# Binding a strand and its neighbouring helices on PqqD

An exposed protein strand offers hydrogen bonds to almost any backbone that can line up with it, so recognition has to come from the surrounding side chains. At this site on Coenzyme PQQ synthesis protein D (PqqD) from Actinomycetes, those are a chemical mixture. Greasy groups that favor burial sit beside glutamates that are costly to strip of water, and a binder has to accommodate both.

The binder here is a nanobody. All structures and binding effects described are computed predictions, and none is a measurement.

Target sequence: MRVRQAPGVSVILLPDGRLALTSRLADSTFECAPPIAAMWIALRQHDGDCDAAAAMLAVLWQADPVHLRADMEVWIDELVDAGLLIVSH

Starting nanobody: EVQLVESGGGLVQAGGSLRLSCAASGFTFSDYAMGWYRQAPGKQRVVVASIGTGGYTDYPDSVKGRFTISRDNAKNTVYLQMNSLKPEDTAVYYCAKLHTVGGITRFHWGQGTQVTVSS

Folding the sequences together gives this model.
């Protein structure tokens, strides 16, 4: 599964590791906790490949890759529902 | 549709007080955290007070002890009492509805009310 940043979204990484997202099209603002900010960055580094991003984060966090991928699916679903990510097939 | 309407802004002398109000509609008010944010010209919008559904409040050090957030769930209204105002408090003040799910916080903003503190 691949995702990409939706059009009209501005992204700022905050000094404390949170991510600030502004959607011009939805006229809304979001803040993401540091683990979700790290996921966003990992997705960008892997061209939106969710499995590759999860694999990288599982190594960095010394986490179970199956459980981490499941947690990422919940976060991705929330960001897609908010109009911040788009699923690509 | 979520609507947040701020009032109570204006011009005040340094050392003075103002009370901001935010009337909320279009959602179940008691189910959501609320906040006050401010934005000075050319700067990012920053939090000055937040209040949870259970009444827990939080403030940055720059306003702690001077600003008090409160809510009245029966009136669908959130307030900001601002005391000992300084010229540095000059900004547009925004009411915010906050909804946090799984570490993601969505903001809905009001139109803002100008607060100007003269020296």
């Amino acid at each position: 599964m691949r995702v990409r940043q939706a059009p009209g979204v501005s992204v700022i990484l905050l000094p404390d590791g949170r991510l600030a997202l502004t959607s011009r099209l939805a006229d809304s603002t979001f803040e993401c906790a540091p683990p979700i900010a790290a996921m966003w960055i990992a997705l960008r580094q892997h061209d939106g490949d969710c499995d590759a991003a999860a694999a990288m984060l599982a190594v960095l966090w010394q986490a179970d890759p199956v459980h981490l991928r499941a947690d990422m699916e919940v976060w991705i679903d929330e960001l897609v529902d908010a109009g911040l990510l788009i699923v690509s097939h | 549709e979520v609507q947040l309407v701020e009032s109570g802004g204006g011009l005040v002398q340094a050392g003075g007080s103002l009370r901001l109000s935010c009337a909320a509609s279009g959602f179940t008010f008691s189910d959501y955290a609320m906040g006050w944010y401010r934005q000075a010209p050319g700067k990012q919008r920053v939090v000055v007070a937040s209040i949870g559904t259970g009444g827990y409040t939080d403030y940055p050090d720059s306003v702690k002890g001077r600003f008090t957030i409160s809510r009245d769930n029966a009136k669908n209204t959130v307030y900001l009492q601002m005391n000992s105002l300084k010229p540095e408090d000059t900004a547009v003040y925004y009411c915010a509805k906050l909804h946090t799910v799984g570490g993601i916080t969505r903001f809905h903003w009001g139109q803002g009310t100008q607060v100007t503190v003269s020296s």

Numbering runs sequentially along each chain, without an antibody scheme. Each variant is made from, and compared with, the best design so far, called the reference.

At the start, the nanobody's third binding loop, CDR3, lies along the target strand. Its Gly103, Thr105 and Phe107 form backbone hydrogen bonds with target Ala33, Glu31 and Thr29, respectively. Binder Ile104 sits among target Phe30, Cys32, Ile36, Glu78 and Leu79. Binder Arg106 rests against target Phe30, and Trp109 of the nanobody framework meets target Thr29.

## The paired backbone and the loop beside it

The first variant changes Gly103 to Pro and Thr105 to Phe. Predicted affinity falls, and the starting design stays the reference. Both original residues pair with the target backbone, while the variant cannot be placed reliably. Proline lacks an amide hydrogen and restricts the chain, which may disturb the pairing, but Phe105 could also be responsible.

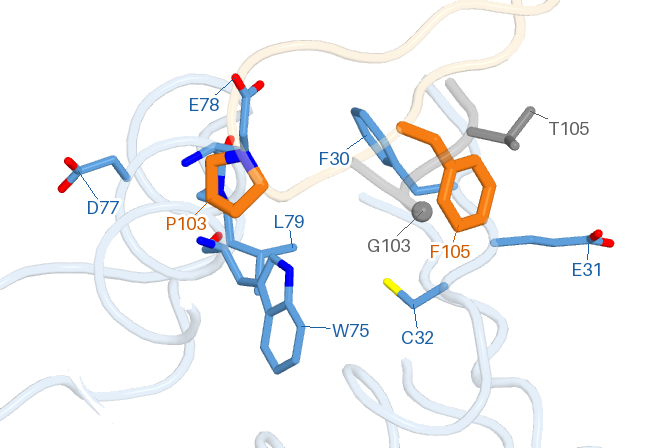
Gly103 to Pro and Thr105 to Phe, overlaid on the reference pose near target Phe30, Glu31 and Glu78, with old side chains gray, new ones orange and target residues blue. Each close-up shows one of several predicted models, with close polar atoms joined by dashes; the text counts only contacts that most of the models share.

Next comes a single substitution, Gly102 to Asn, and predicted affinity rises. Glycine only grazes target Ile36 and Trp75, whereas asparagine lies against target Val74 and hydrogen-bonds to Glu78. Its short amide seems well suited to a carboxylate beside a nonpolar surface. This variant becomes the reference.

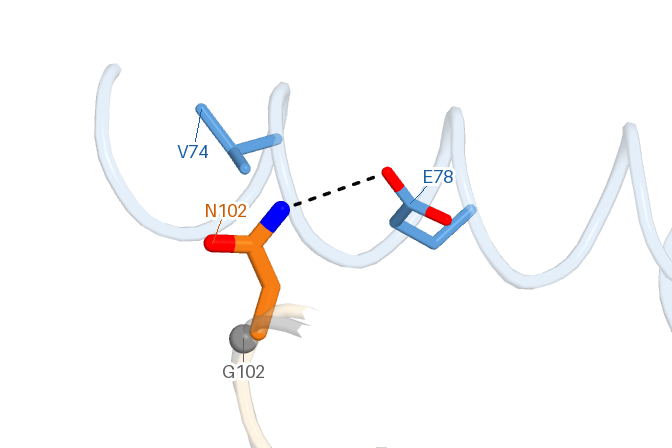
Gly102 to Asn, with target Val74 and Glu78.

Changing Asp58 to Glu in CDR2 while returning Asn102 to Gly gives lower predicted affinity. Neither residue at 58 has a lasting contact with the target. Glycine gives up the interaction with target Val74 and the hydrogen bond to Glu78, the likely cost, even though binder Ile104 regains contact with target Phe30. Asn102 stays.

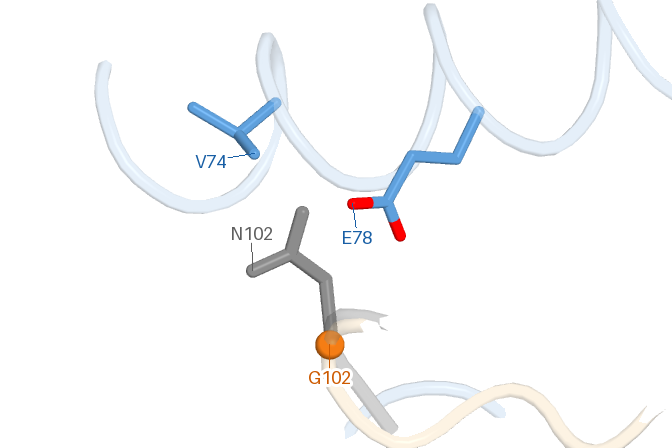
Asn102 to Gly, with target Val74 and Glu78.

## The pocket between strand and helices

With Ile104 to Val and Phe107 to Val, the nanobody is expected to be a stronger binder. Val104 trades target Ile36 for Phe30 and keeps Cys32, Glu78 and Leu79. Val107 lets go of target Phe30 but retains the backbone bond to Thr29. Elsewhere, the binder's framework Tyr37 gains a hydrogen bond to target Glu31, and Asn102 settles against target Glu78. Smaller side chains may let the nanobody seat more closely, though neither can be credited alone. Both are carried forward.

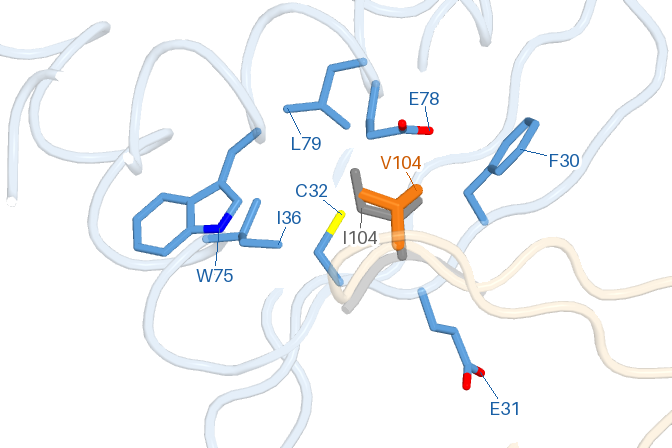
Ile104 to Val, among target Phe30, Cys32, Ile36, Glu78 and Leu79.

The next variant combines Asn102 to Gln with Val104 to Thr. Predicted affinity falls sharply, and both are dropped. No dependable pose emerges, so any explanation is tentative. Glutamine lengthens the amide that reaches target Glu78, while threonine puts a hydroxyl where valine meets the nonpolar target residues Phe30, Cys32 and Leu79.

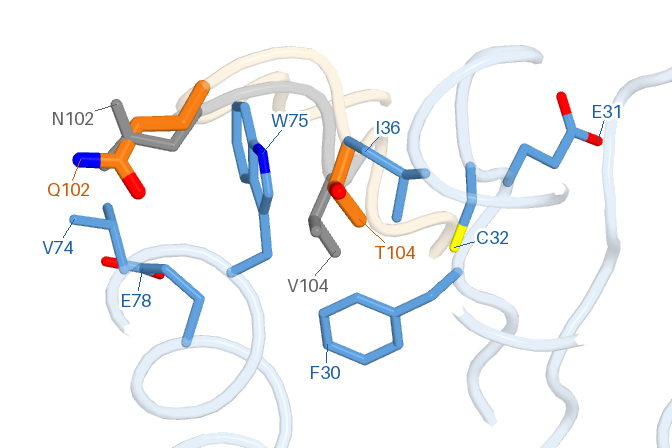
Asn102 to Gln and Val104 to Thr, with target Phe30, Cys32, Val74 and Glu78.

## Along the strand and across to Glu78

Val101 to His together with Val107 to Leu leaves predicted affinity about the same. Histidine keeps valine's contact with target Glu78 and adds a hydrogen bond, while leucine preserves the strand contacts and also reaches target Phe30. The added contacts bring no clear benefit, or the substitutions offset each other. The reference is unchanged.

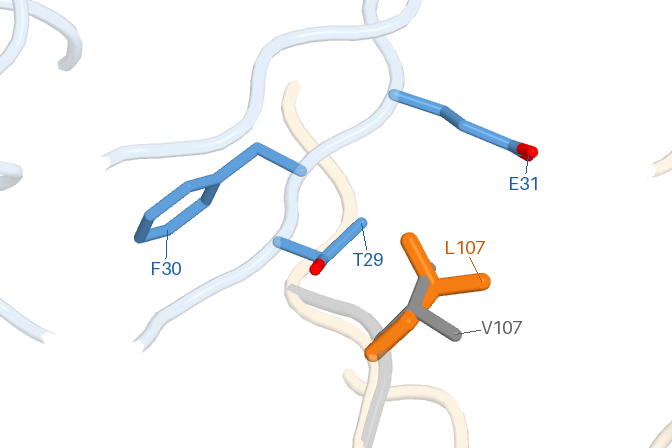
Val107 to Leu, beside target Thr29, Phe30 and Glu31.

A variant with Thr105 to Tyr and Val107 to Thr is far inferior by the score and is set aside. In the reference these positions pair with target Glu31 and Thr29, but the variant's placement is uncertain. A bulky ring at 105 or a hydroxyl replacing a methyl at 107 could unsettle that stretch.

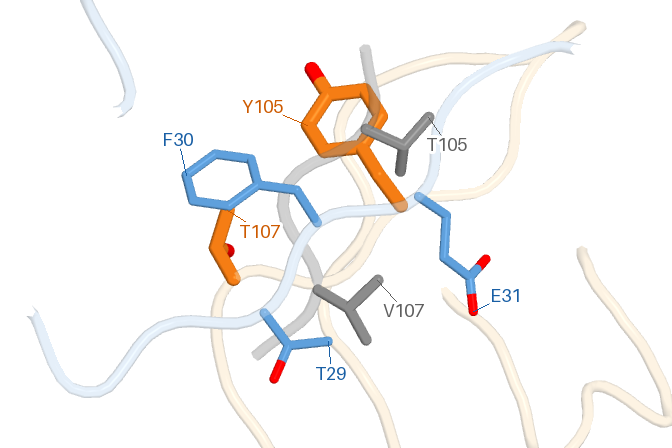
Thr105 to Tyr and Val107 to Thr, overlaid on the reference pose beside target Thr29, Phe30 and Glu31.

For Asn102 to Arg with Arg106 to Ser, predicted affinity is much lower, so the reference holds. Arg102 still meets target Val74 and forms a salt bridge with Glu78, and Ser106 still touches target Phe30. However, binder positions 102 and 104 both lose their packing against Glu78. The salt bridge apparently cannot make up for a looser fit, a shorter side chain at 106, or both.

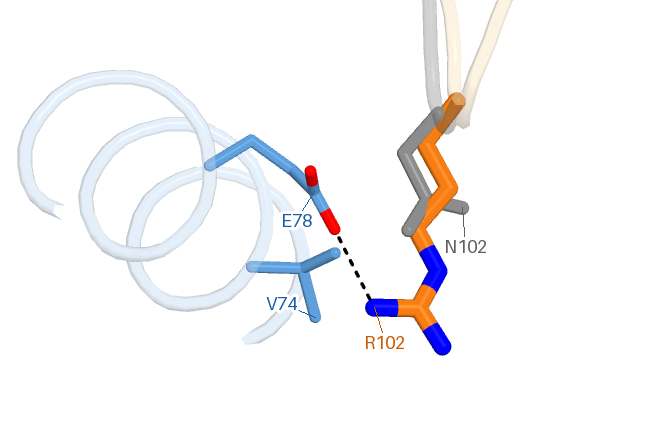
Asn102 to Arg, with target Val74 and Glu78.

Pairing Asn102 to Gly with Val104 to Leu lowers predicted affinity, and neither is kept. Glycine forfeits the hydrogen bond to target Glu78, leucine loses target Phe30, and binder Val101 comes away from Glu78. Glycine at 102 is already disfavored relative to asparagine, so leucine's own effect is unclear.

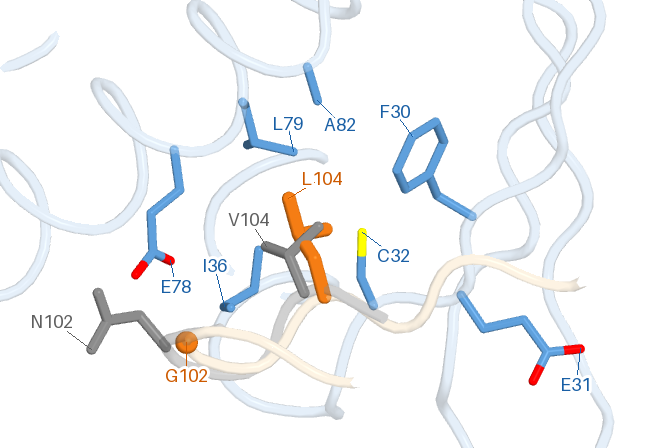
Asn102 to Gly and Val104 to Leu, with target Phe30, Cys32, Ile36, Glu78 and Leu79.

Thr105 to Asn plus Arg106 to Tyr is expected to make a much weaker binder and is not adopted. The original residues bond to the backbone of target Glu31 and lean on Phe30, whereas the variant has no trustworthy bound arrangement. Asparagine favors extended strands less than threonine does, which may contribute alongside the change to a rigid ring at 106.

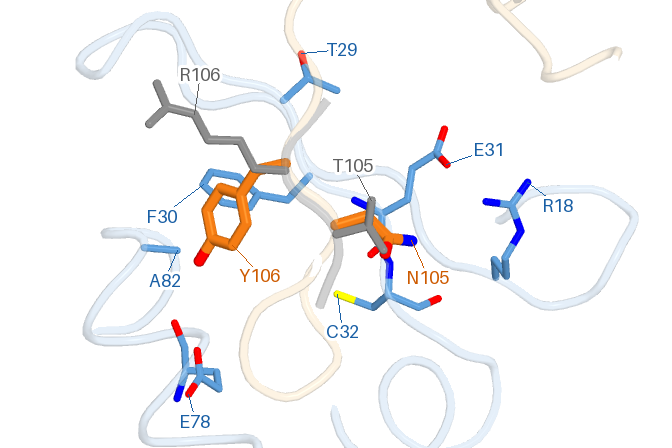
Thr105 to Asn and Arg106 to Tyr, overlaid on the reference pose near target Arg18, Phe30 and Glu31.

When the substitutions are Asn102 to Tyr and Val107 to Ala, predicted affinity falls steeply and the reference stands. The new contacts cannot be assigned with confidence. Tyrosine may be too large for asparagine's place by target Val74 and Glu78, and alanine offers less surface to target Thr29 and Glu31.

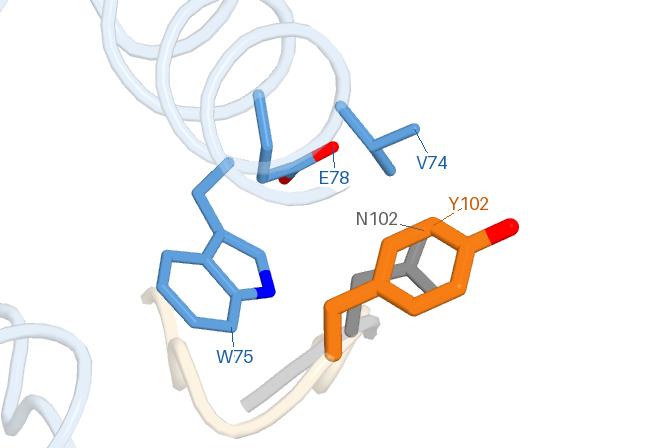
Asn102 to Tyr, with target Val74, Trp75 and Glu78.

Arg106 to Gly with Val107 to Ile is far inferior by the score and goes no further. Isoleucine reproduces valine's contacts with target Thr29 and Glu31, but glycine only brushes Phe30, where arginine had rested. That points toward position 106, through lost packing or a floppier backbone, although the pair does not isolate it.

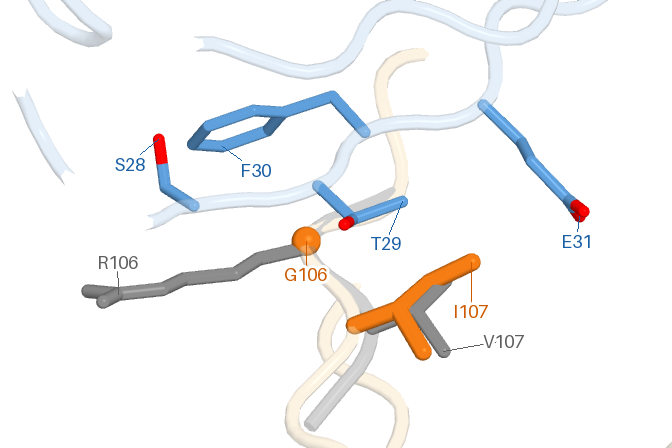
Arg106 to Gly and Val107 to Ile, along target Ser28, Thr29, Phe30 and Glu31.

## The acidic helix face and the CDR3 core

The next variant changes Tyr56 to Ser in CDR2 and Val101 to Arg. Predicted affinity is higher, and both substitutions enter the reference. Arginine lies against target Glu78 as valine does, and adds a salt bridge. Position 56 makes no persistent target contact either way, so charge pairing is the more plausible cause, though an indirect effect of serine remains possible.

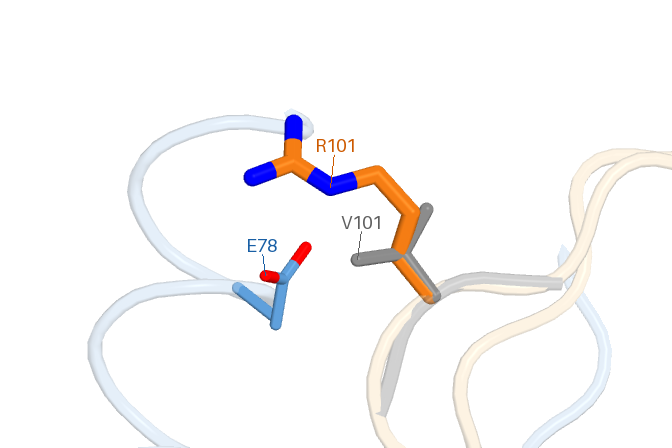
Val101 to Arg, with target Glu78.

Arg101 to Ile combined with Thr105 to Ile gives much lower predicted affinity, and neither is retained. The variant has no well-defined pose. Isoleucine cannot replace the salt bridge to target Glu78. At 105 it keeps threonine's branching but removes the hydroxyl from the residue paired with target Glu31, a possible further cost.

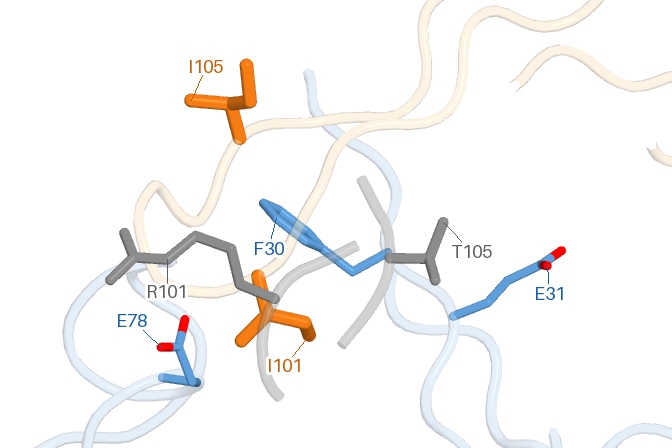
Arg101 to Ile and Thr105 to Ile, overlaid on the reference pose with target Phe30, Glu31 and Glu78.

With Arg101 to Leu and Thr105 to Asn, predicted affinity again falls a long way, leaving the reference in place. The binding geometry is unresolved. Removing the charge next to target Glu78 while weakening the strand preference opposite Glu31 is a reasonable explanation, but the shares cannot be separated.

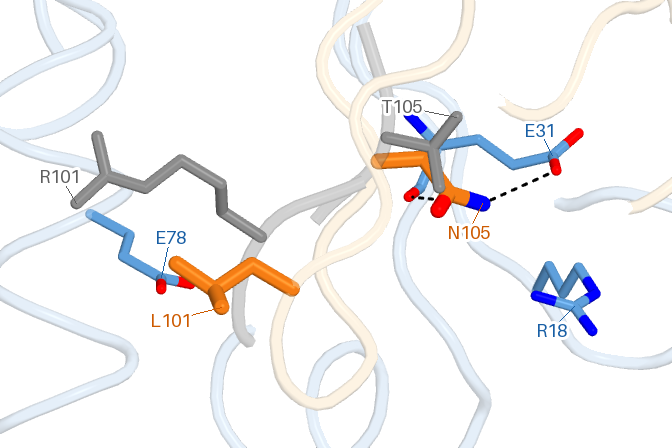
Arg101 to Leu and Thr105 to Asn, with target Arg18, Glu31 and Glu78.

Val104 to Phe, made alone, is expected to give a far weaker binder. The ring reaches target Ile36 and Trp75 and keeps Cys32, Glu78 and Leu79, but it loses Phe30. Binder Asn102 also stops packing against target Glu78. The extra bulk probably shifts the loop out of its close fit, so a greasy pocket need not reward a larger greasy residue. Valine stays.

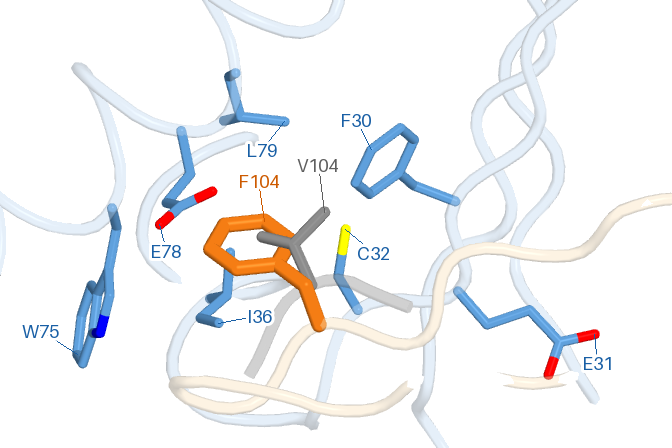
Val104 to Phe, among target Phe30, Cys32, Ile36, Trp75, Glu78 and Leu79.

After Arg101 to Lys and Val107 to Ser, predicted affinity is much lower, and both are discarded. Lysine preserves the salt bridge to target Glu78. Serine keeps the backbone bond to target Thr29 but loses valine's contact with Glu31. This suggests that the side chain at 107 matters, though lysine may also be an imperfect stand-in for arginine.

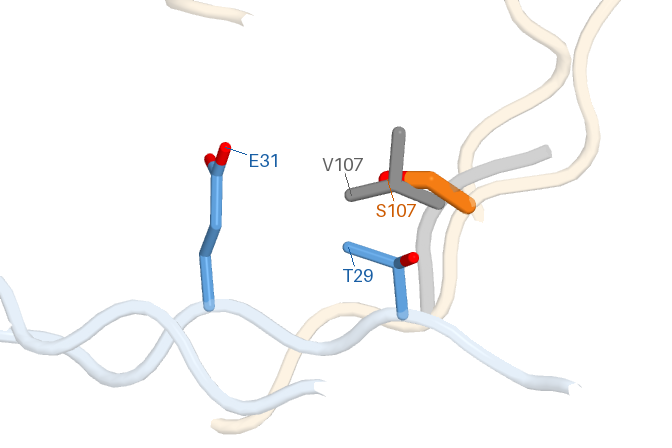
Val107 to Ser, with target Thr29 and Glu31.

A variant carrying Arg101 to Tyr and Arg106 to Asn is far inferior by the score. Tyrosine touches target Glu78 without a salt bridge, while asparagine stays against target Phe30 and adds a hydrogen bond to the Thr29 backbone. Losing both positive charges near an acidic surface may outweigh that new bond. The reference is retained.

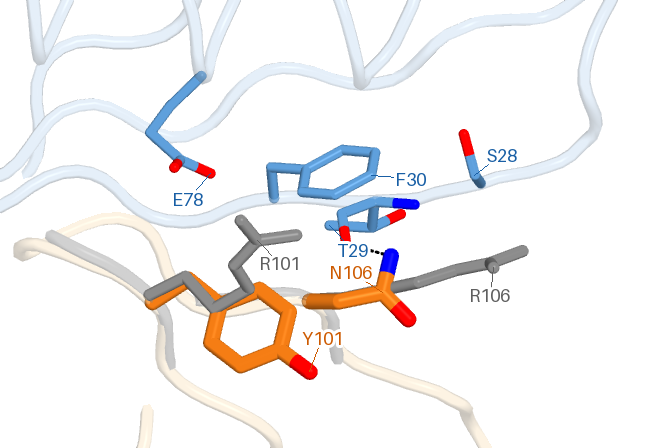
Arg101 to Tyr and Arg106 to Asn, with target Ser28, Thr29, Phe30 and Glu78.

## The whole interface

The best design overall carries Tyr56 to Ser, Val101 to Arg, Gly102 to Asn, Ile104 to Val and Phe107 to Val. Its predicted affinity is far higher than that of the starting nanobody, and its interface is modelled with confidence.

Final nanobody: EVQLVESGGGLVQAGGSLRLSCAASGFTFSDYAMGWYRQAPGKQRVVVASIGTGGSTDYPDSVKGRFTISRDNAKNTVYLQMNSLKPEDTAVYYCAKLHTRNGVTRVHWGQGTQVTVSS

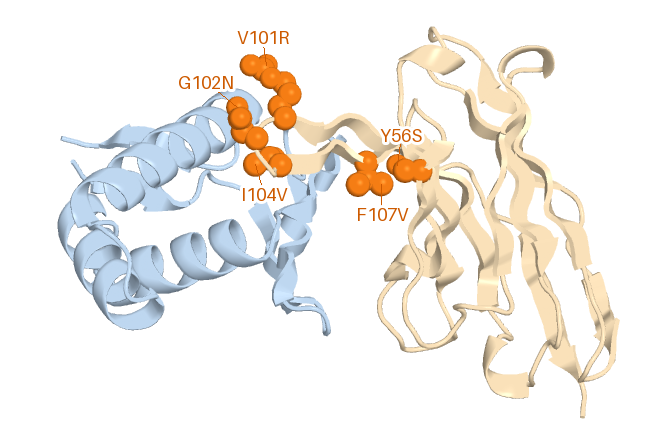
The final complex, with the target pale blue, the binder pale orange and side chains that differ from the start as orange spheres.

The predictions favor a CDR3 that pairs with the target strand, using the backbones of Gly103, Thr105 and Val107 against target Ala33, Glu31 and Thr29. Compact, branched, nonpolar side chains suit 104, in the pocket by target Phe30, Cys32 and Leu79, and 107, against target Glu31. Target Glu78 is best served by a positive arginine at 101 and a short, neutral asparagine at 102, while the long Arg106 covers target Phe30. From the nanobody framework, Tyr37, Gln44 and Trp109 add contacts with target Glu31, Ile12 and Thr29, respectively.

The clearest things to avoid are phenylalanine at 104 and glycine at 102, each disfavored in a single-residue comparison. Paired substitutions give less certain warnings against proline at 103, a polar residue at 104, tiny or polar residues at 107, longer residues at 102, and giving up the arginine at 101 or 106. Every variant that replaces Thr105 loses a reliable pose, always alongside another substitution, so the predictions favor keeping threonine there.